Designing a Minibinder for an Archaeal DsrE Family Protein

The surface covered by the binder lay mostly along helices of the target, a DsrE family protein from Archaea. It mixed exposed aromatic rings with charged and polar side chains, and included a loop bearing a proline and a tyrosine. The binder was a helical protein of 93 residues. All structures and binding effects described here were computed, and none was measured.

Target sequence: MCGKLLVVILSGDDQYKVQWGLRLALNSYRHPYGEKLVDDVKVLLFGLGCSIVNPKMPYYEKFKERINALTDASVEVATCVSIVKQINLEEESKVLGIKLVHASVYTSQCVSEGYTIMTF

Starting binder sequence: NKFEKLDKLDAMLIMQDVADYVMWKGKGFSEREKNFLAEQVLAVFEQGMEGYIDEGVDIVAEEKPDLSKEEVRKLILDALEELLERAEELHNN

Modelled complex:
């Protein structure tokens, strides 16, 4: 049976954690190495991770292209609606194809559906 | 302008992406992914960071133990040449 993975990006102030977390999510789904053991991957931007879509961040182009690669591969990327409204990044999230969700409900649904959760 | 000065971890991430590209033979990458990777590879060479090519070689060699490191290095160098040609085409068009 193939697994299900939820990657949560928390450390939006650490560009390496963000980029490696997003790379891991994409590679788990595309599976360039070894046996395919995961057939569904979701990404949640939460906490400081919600801010990676801010165009003023110094690494924004790298974050944007990582998110674009995920959406191009049909990997769902979601963000916390409450946080992005508070920091005025709701439209920046939407233009990247990011789904706005209530994070606690979203994570609970993933747990109930058997997702393994990894945080970055 | 588009890429500030690369540090060691930037170069490592880029070479990990190159290794991924080699392992998939490019099939899993979208066209805009290839374009962005090509631009980053160009930055590696323009900034004299090509010493990190061995990171990509090591990754692929671990995944393909039936190939010698020399054979893996050729796969990586061929991919880098392809990506540099793509970057050149992007700048000419």
């Amino acid at each position: 049976m193939c697994g299900k993975l939820l990657v949560v990006i928390l450390s939006g102030d650490d560009q390496y954690k963000v980029q490696w977390g997003l790379r891991l999510a994409l590679n788990s789904y595309r599976h360039p190495y070894g046996e395919k053991l995961v057939d569904d991957v979701k990404v949640l931007l939460f906490g400081l991770g919600c801010s990676i879509v801010n165009p003023k961040m110094p690494y924004y182009e790298k974050f944007k292209e990582r998110i674009n690669a995920l959406t191009d591969a049909s990997v769902e990327v979601a963000t916390c609606v409450s946080i992005v409204k508070q920091i005025n990044l709701e439209e920046e999230s939407k233009v990247l194809g990011i789904k706005l969700v209530h994070a606690s409900v979203y994570t609970s649904q993933c747990v109930s559906e058997g997702y393994t959760i990894m945080t970055f | 302008n588009k890429f500030e000065k690369l540090d060691k971890l930037d170069a490592m991430l880029i070479m990990q992406d190159v290794a991924d590209y080699v392992m998939w033979k490019g099939k899993g990458f979208s066209e805009r992914e290839k374009n962005f990777l090509a631009e980053q590879v160009l930055a590696v060479f323009e900034q004299g960071m090509e010493g990190y090519i061995d990171e990509g070689v090591d990754i692929v060699a671990e995944e393909k133990p039936d190939l010698s490191k020399e054979e893996v290095r050729k796969l990586i160098l061929d991919a880098l040449e392809e990506l540099l040609e793509r970057a050149e085409e992007l700048h000419n068009n």

In the starting model, the binder's first helix ran past the target's Tyr16, Trp20 and Arg23 toward Pro32 and Tyr33. Its second helix faced the target's stretch from Glu61 to Asp72, and its third reached Tyr33. Every substitution below was made in the binder, on the best design so far.

Variant 1. With aspartate 7 changed to leucine and leucine 13 to tyrosine, the starting design remained by far the better predicted binder. The variant could not be placed with confidence. Asp7, in a loop, had hydrogen-bonded to the target's Tyr16, which a leucine side chain cannot do. Leu13, on the first helix, had rested against the target's Gln19 and Trp20, where a tyrosine may have been too bulky.

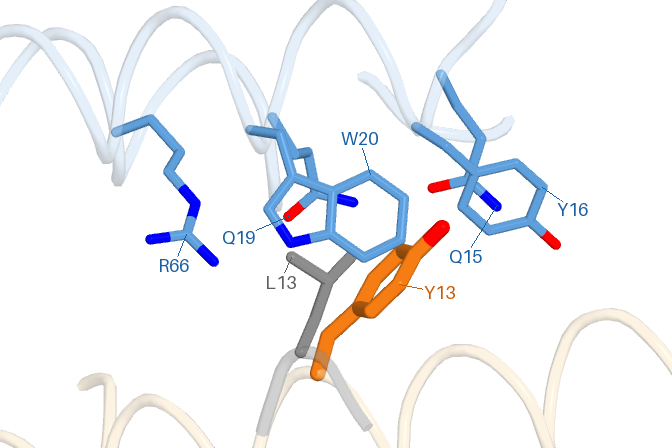
Leucine 13 to tyrosine, overlaid on the earlier pose near the target's Gln19 and Trp20, with the old side chain gray, the new one orange and target residues blue. Throughout, dashed lines are the polar contacts of just the one model drawn; the description keeps to bonds found in a majority of the models.

Variant 2. Changing aspartate 20 to serine and glycine 28 to asparagine was predicted to hurt binding badly, and no reliable pose emerged. Asp20, on the first helix, had formed a salt bridge with the target's Arg23 and hydrogen bonds with its Asn27 and Tyr33. Serine is shorter and uncharged. Gly28 had made a backbone hydrogen bond to the target's Arg30, from a loop that may have needed glycine's flexibility.

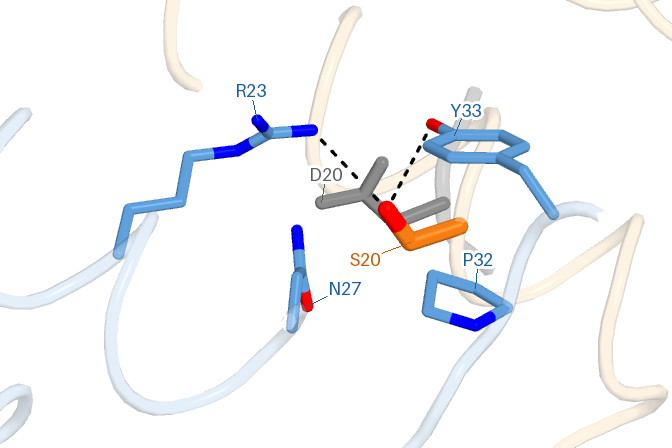
Aspartate 20 to serine, with the target's Arg23, Asn27 and Tyr33.

Variant 3. By the model's reckoning, aspartate 10 to glutamate with glutamate 33 to aspartate gave a much weaker binder, whose position was uncertain. Asp10 had engaged the target's Gln15 and Lys62, while Glu33, on the second helix, had paired with the target's Arg30 and lain against Ala69. Both substitutions preserved charge, suggesting that side-chain length mattered at one site or both.

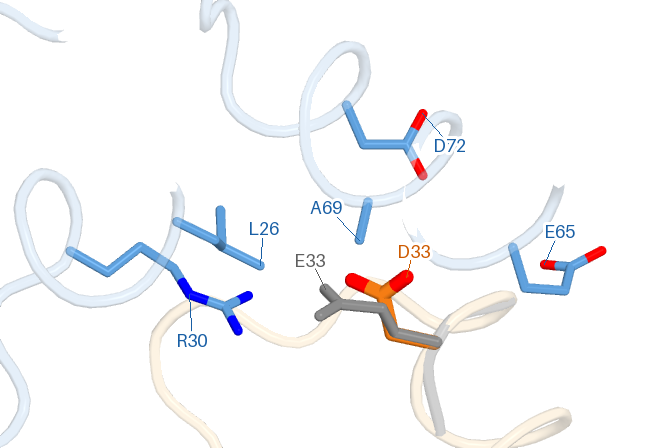
Glutamate 33 to aspartate, overlaid on the earlier pose near the target's Arg30 and Ala69.

Variant 4. Once phenylalanine 29 became glutamate and glutamate 63 became tyrosine, the starting design was outperformed in the prediction, and both substitutions were carried forward. Loop position 29 only grazed the target's Arg30 before and after, although an acid plausibly suited that positive neighbor. On the third helix, Tyr63 met the target's Tyr33 as glutamate had, but offered an aromatic face. The binder's Ala19 gained a backbone hydrogen bond to Tyr33 and its Met23 reached the target's Pro32, while its Trp24 lost contact with His31.

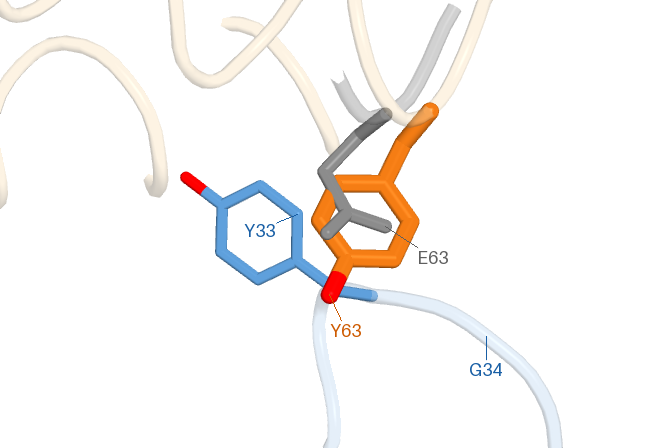
Glutamate 63 to tyrosine, with the target's Tyr33 and Gly34.

Variant 5. The change of leucine 13 to isoleucine and methionine 23 to leucine hurt predicted binding. Position 13 kept the target's Trp20 but traded Gln19 and Arg66 for Tyr16. Leu23 did not hold methionine's contacts with the target's Pro32 and Tyr33, and the binder's Ala19, Asp20 and Ile59 also lost interactions with Tyr33. Both new residues were hydrophobic, so shape seemed the likelier problem.

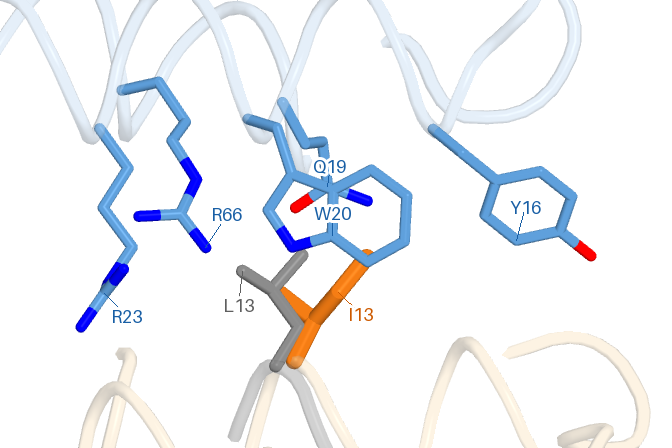
Leucine 13 to isoleucine, with the target's Tyr16, Gln19, Trp20 and Arg66.

Variant 6. The model judged the variant with aspartate 7 to isoleucine and aspartate 10 to glutamine a far weaker binder, and found no convincing arrangement for it. Isoleucine could not reproduce the side-chain hydrogen bond to the target's Tyr16, and neutral glutamine could not form the salt bridge with its Lys62. Either loss might have loosened this end of the interface.

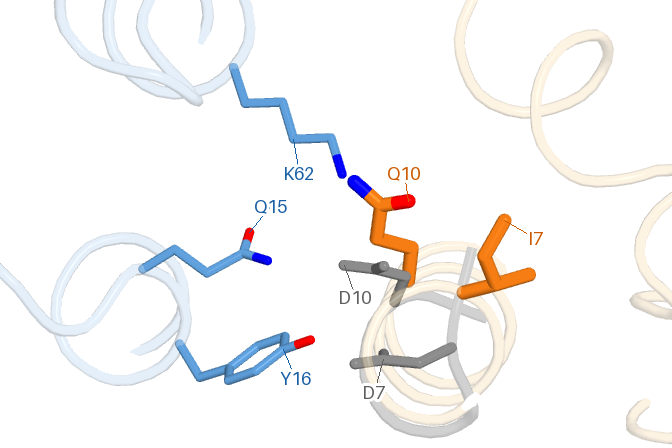
Aspartate 10 to glutamine and aspartate 7 to isoleucine, overlaid on the earlier pose near the target's Gln15, Tyr16 and Lys62.

Variant 7. With glutamine 16 changed to asparagine and glutamate 39 to arginine, the best design so far was surpassed in predicted binding, and this pair was kept. Gln16 had hydrogen-bonded to the target's Trp20 and Arg23; the shorter Asn16 nestled against both, with a backbone hydrogen bond to Arg23. On the second helix, Glu39 had lacked a steady partner, whereas Arg39 formed a salt bridge with the target's Glu65. That charge pairing was a plausible source of the gain, though it was not tested alone.

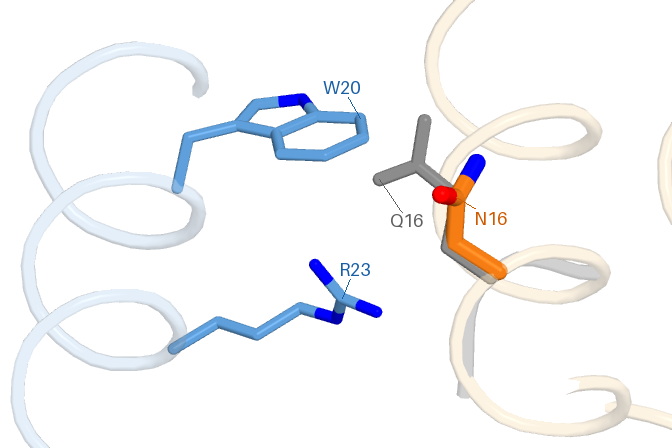
Glutamine 16 to asparagine, with the target's Trp20 and Arg23.

Variant 8. Changing phenylalanine 3 to leucine and arginine 32 to leucine was expected to hurt binding severely, leaving no trustworthy pose. Phe3, in the opening loop, had leaned on the target's Lys62. Arg32, on the second helix, had lain along the target's Asn68 and paired with Asp72, a polar setting for which leucine had neither the charge nor the reach.

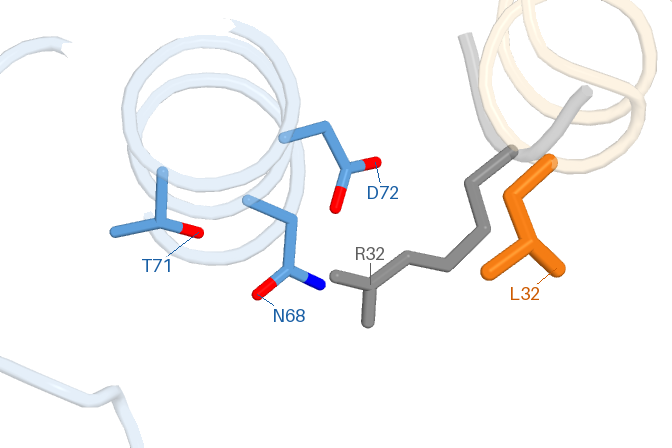
Arginine 32 to leucine, overlaid on the earlier pose near the target's Asn68 and Asp72.

Variant 9. By the model's reckoning, methionine 12 to isoleucine with tryptophan 24 to leucine made a stronger binder, which became the best design so far. On the first helix, Met12 had made no lasting contact, but Ile12 settled against the target's Trp20, a natural partner for a hydrophobic side chain. Leu24 kept tryptophan's contacts with the target's Arg30 and Pro32, though not His31. The binder's Met23 regained Pro32, lost in variant 7, while its Asn16 gave up the backbone bond to Arg23.

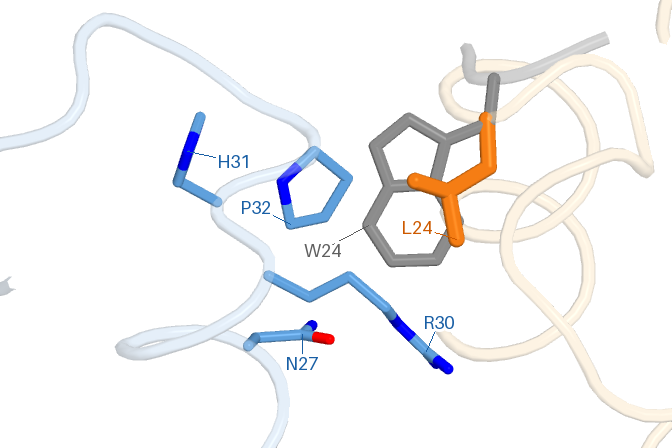
Tryptophan 24 to leucine, with the target's Arg30, His31 and Pro32.

Variant 10. When leucine 6 became valine and glutamine 40 became phenylalanine, the best design so far stayed well ahead in predicted binding. The old residues had only brushed the target, both at Lys62 and Gln40 also at Arg66, and the new ones found no steady partner. The binder shifted, losing backbone hydrogen bonds to the target's Tyr33 and the contact of its Leu24 with Arg30. Such faint original contacts did not explain so large an effect.

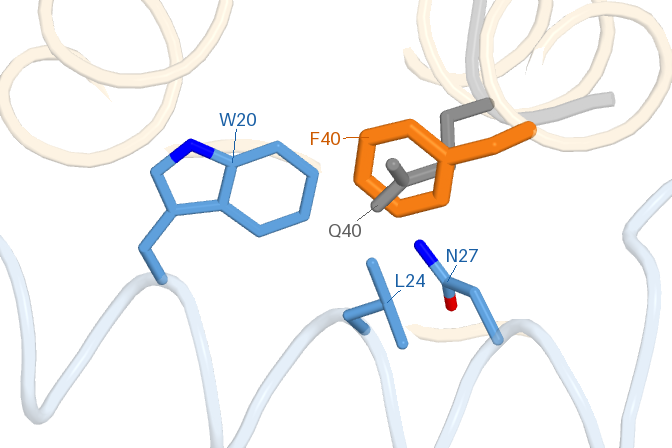
Glutamine 40 to phenylalanine, with the old binder overlaid on the new pose and the target's Trp20, Leu24 and Asn27 drawn.

Variant 11. The change of glutamate 29 to lysine and arginine 32 to lysine sharply hurt predicted binding. Lys29 put a positive charge near the target's Arg30, where repulsion was likely. Lys32 kept arginine's charge but scarcely reached the target's Glu65 and Asp72, losing the salt bridge and the contact with Asn68. Arginine's longer reach and broad guanidinium group may have been needed there.

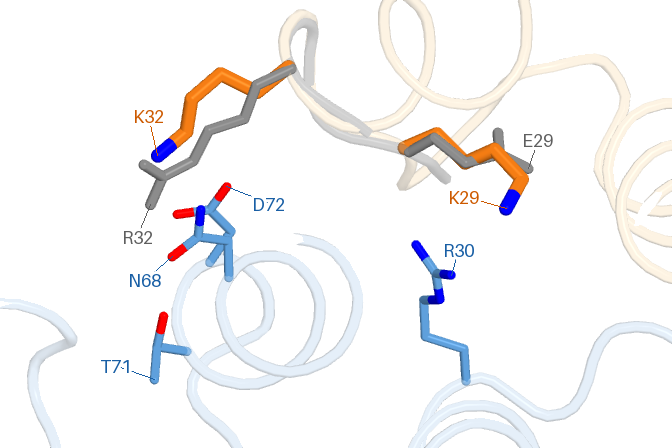
Arginine 32 to lysine and glutamate 29 to lysine, with the target's Arg30, Asn68 and Asp72.

Variant 12. The model rated aspartate 20 to arginine with arginine 32 to tyrosine a much weaker binder and could not settle on a pose. Position 20 now carried the same charge as its former partner, the target's Arg23, and neutral Tyr32 could not form a salt bridge with the target's Asp72. Charge complementarity was thus removed from both the first and second helices.

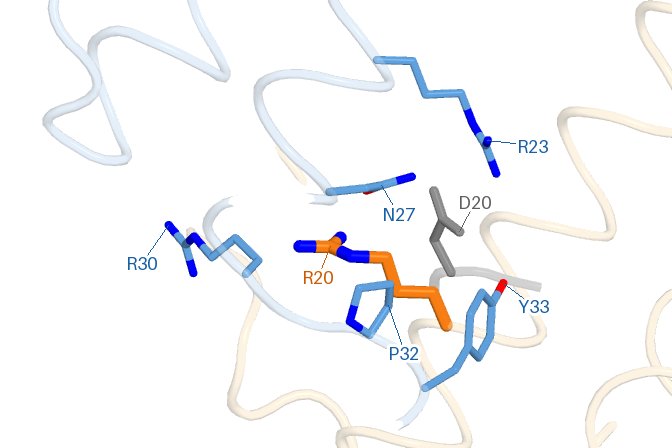
Aspartate 20 to arginine, with the target's Arg23, Asn27, Arg30 and Tyr33.

Variant 13. With lysine 2 changed to asparagine and aspartate 20 to phenylalanine, the best design so far remained much the stronger predicted binder. Near the chain's start, Asn2 kept only a trace of lysine's contact with the target's Glu61. Phe20 lay against the target's Asn27 and Pro32 but lost aspartate's salt bridge and hydrogen bonds, and the binder's Ala19 and Ile59 let go of Tyr33. Nonpolar contact apparently could not replace that polar network.

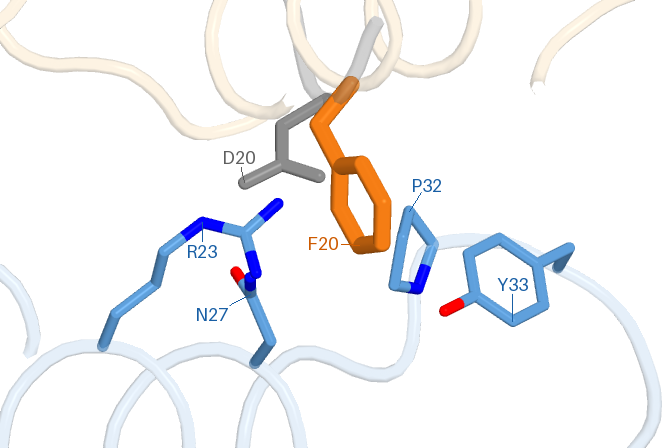
Aspartate 20 to phenylalanine, with the target's Arg23, Asn27, Pro32 and Tyr33.

Variant 14. Changing asparagine 16 to glutamate and methionine 23 to leucine was computed to hurt binding. Glu16 added a hydrogen bond to the target's Trp20 and a salt bridge with Arg23, and this time Leu23 retained the target's Pro32 and Tyr33. However, the binder's Asp10 lost its hydrogen bond to Gln15, and its Ala19 and Asp20 lost their backbone bonds to Tyr33, as in variant 5. Local gains may have been outweighed by poorer seating of the helix.

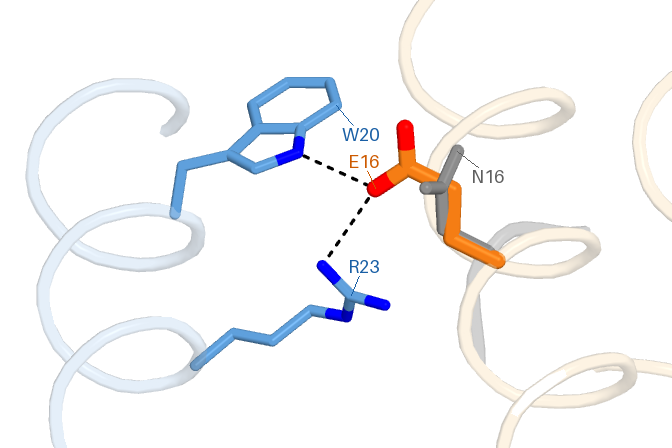
Asparagine 16 to glutamate, with the target's Trp20 and Arg23.

Variant 15. By the model's reckoning, phenylalanine 36 to lysine with tyrosine 63 to tryptophan gave a far weaker binder, with no dependable placement. Phe36, on the second helix, had covered the target's Lys62 and Glu65. Lysine removed that flat surface and brought positive charge toward Lys62, while the larger Trp63 may have fitted poorly beside the target's Tyr33.

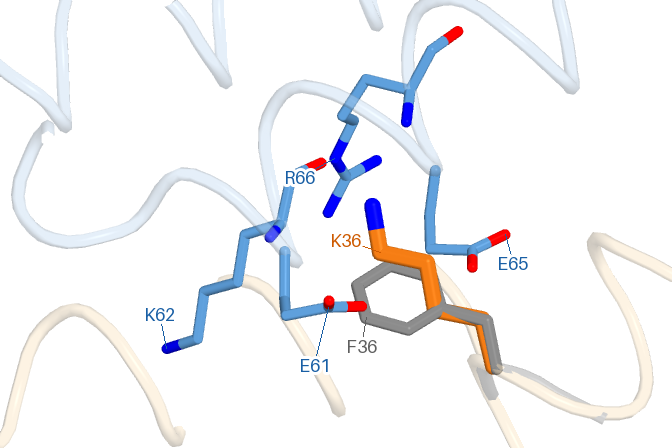
Phenylalanine 36 to lysine, overlaid on the earlier pose near the target's Lys62, Glu65 and Arg66.

Variant 16. After asparagine 16 became tryptophan and alanine 19 became isoleucine, the best design so far was still the better predicted binder. Trp16 touched the target's Trp20 but no longer Arg23, and Ile19 pressed against the target's Tyr33 without alanine's backbone hydrogen bond. The binder's Phe36 gained the target's Glu61, but its Arg39 lost Glu65. The added bulk perhaps kept the first helix from sitting as closely.

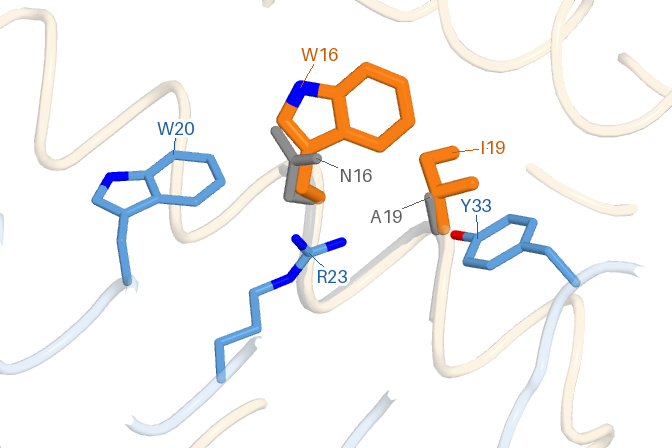
Asparagine 16 to tryptophan and alanine 19 to isoleucine, with the target's Trp20, Arg23 and Tyr33.

Variant 17. The change of aspartate 7 to asparagine and aspartate 20 to leucine greatly hurt predicted binding. Asn7 did not maintain contact with the target's Tyr16, and Leu20 merely skimmed its Arg23. The binder moved, also losing the hydrogen bonds from its Asp10 to Gln15 and its Ala19 to Tyr33. Leucine resembles aspartate in shape, which suggested that position 20 depended on the carboxylate.

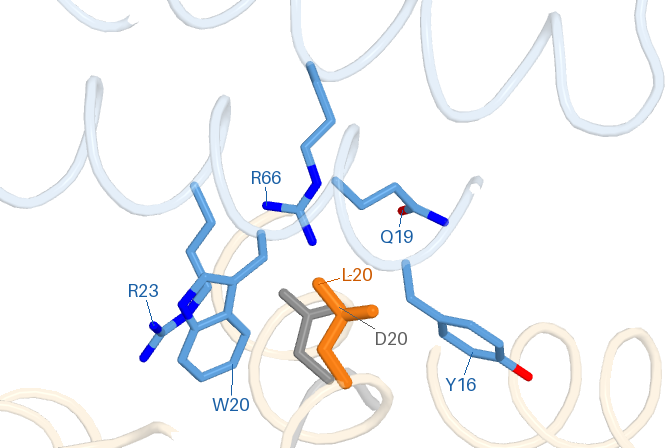
Aspartate 20 to leucine, with the old binder overlaid on the new pose near the target's Trp20, Arg23 and Arg66.

Variant 18. The model found aspartate 20 to tryptophan with arginine 32 to threonine a much weaker binder. Trp20 of the binder spread over the target's Asn27, His31 and Pro32 but lost the bonds to Arg23 and Tyr33. The short Thr32 left the target's Asp72 and hardly reached Glu65. New hydrogen bonds from the binder's Asn16 to Arg23 evidently did not compensate.

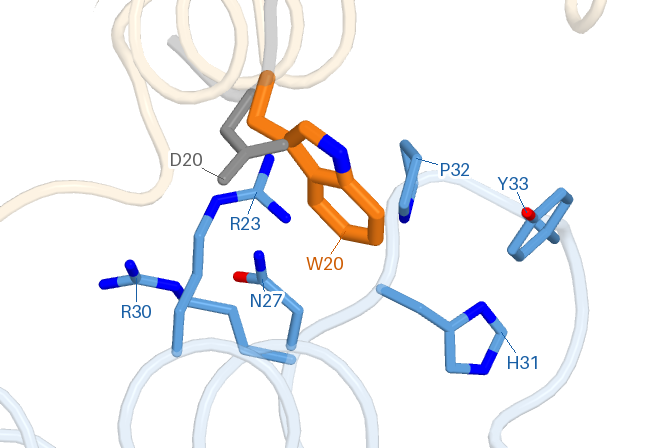
Aspartate 20 to tryptophan, with the target's Arg23, Asn27, His31, Pro32 and Tyr33.

Variant 19. With leucine 9 changed to isoleucine and glutamate 33 to alanine, the best design so far kept its lead in predicted binding. Ile9 preserved the contact with the target's Tyr16, but Ala33 lost both Arg30 and Ala69. The binder's Asp20 and Glu29 paired with Arg30 instead, perhaps softening the loss, while its Gly28 lost the backbone bond to Arg30 and its Arg39 the salt bridge with Glu65.

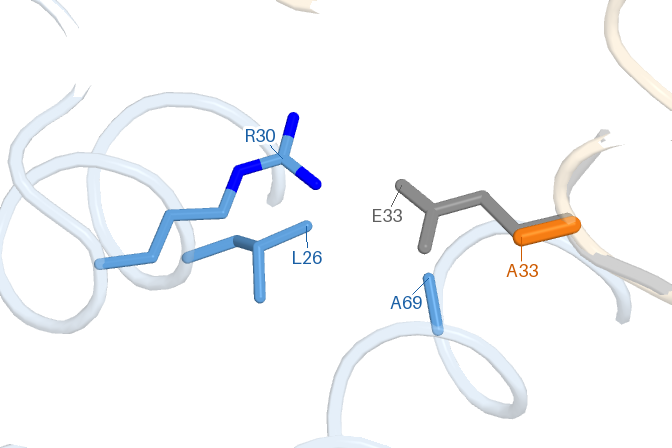
Glutamate 33 to alanine, with the target's Leu26, Arg30 and Ala69.

The best design overall was variant 9, which carried Ile12, Asn16, Leu24, Glu29, Arg39 and Tyr63. It was predicted to bind far better than the starting design, and its interface was modelled with confidence.

Final binder sequence: NKFEKLDKLDAILIMNDVADYVMLKGKGESEREKNFLARQVLAVFEQGMEGYIDEGVDIVAEYKPDLSKEEVRKLILDALEELLERAEELHNN

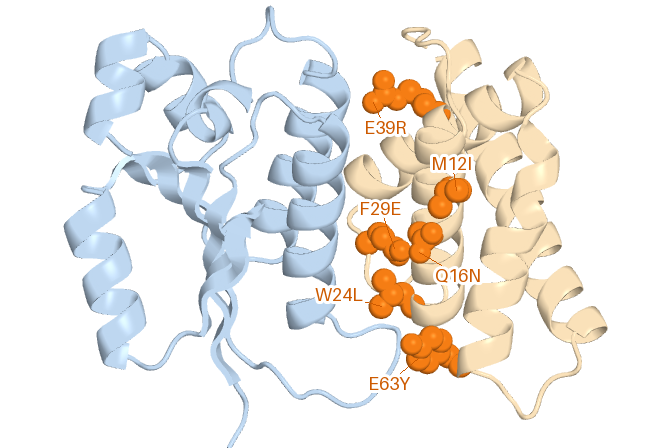
The final complex, with the target pale blue, the binder pale orange and side chains that differ from the start shown as orange spheres.

Because substitutions always came in pairs, preferences at single positions remained inferences. The predictions most consistently favored the binder's Asp20, facing the target's Arg23, Asn27 and Tyr33, and its Arg32, facing Asp72; every variant replacing either fared far worse. They also favored Asp7, Asp10, Glu33 and Arg39 opposite the target's Tyr16, Lys62, Arg30 and Glu65, respectively. The binder's Asp17, paired with Arg23 and Arg66, and its Ser30, bonded to Asp72, were never varied.

Around these polar anchors, the predictions favored fitted hydrophobic side chains: the binder's Ile12 and Leu13 on the target's Trp20, Met23 and Leu24 on Pro32, Phe36 over Lys62 and Glu65, and Tyr63 beside Tyr33. Compact residues at binder positions 16 and 19, and glycine at 28, belonged to the preferred pattern. The predictions disfavored positive charge near the target's Arg23 and Arg30, greasy replacements for the anchoring aspartates, changes in the length of charged anchors, and substitutions that disturbed the backbone hydrogen bonds to the target's Tyr33.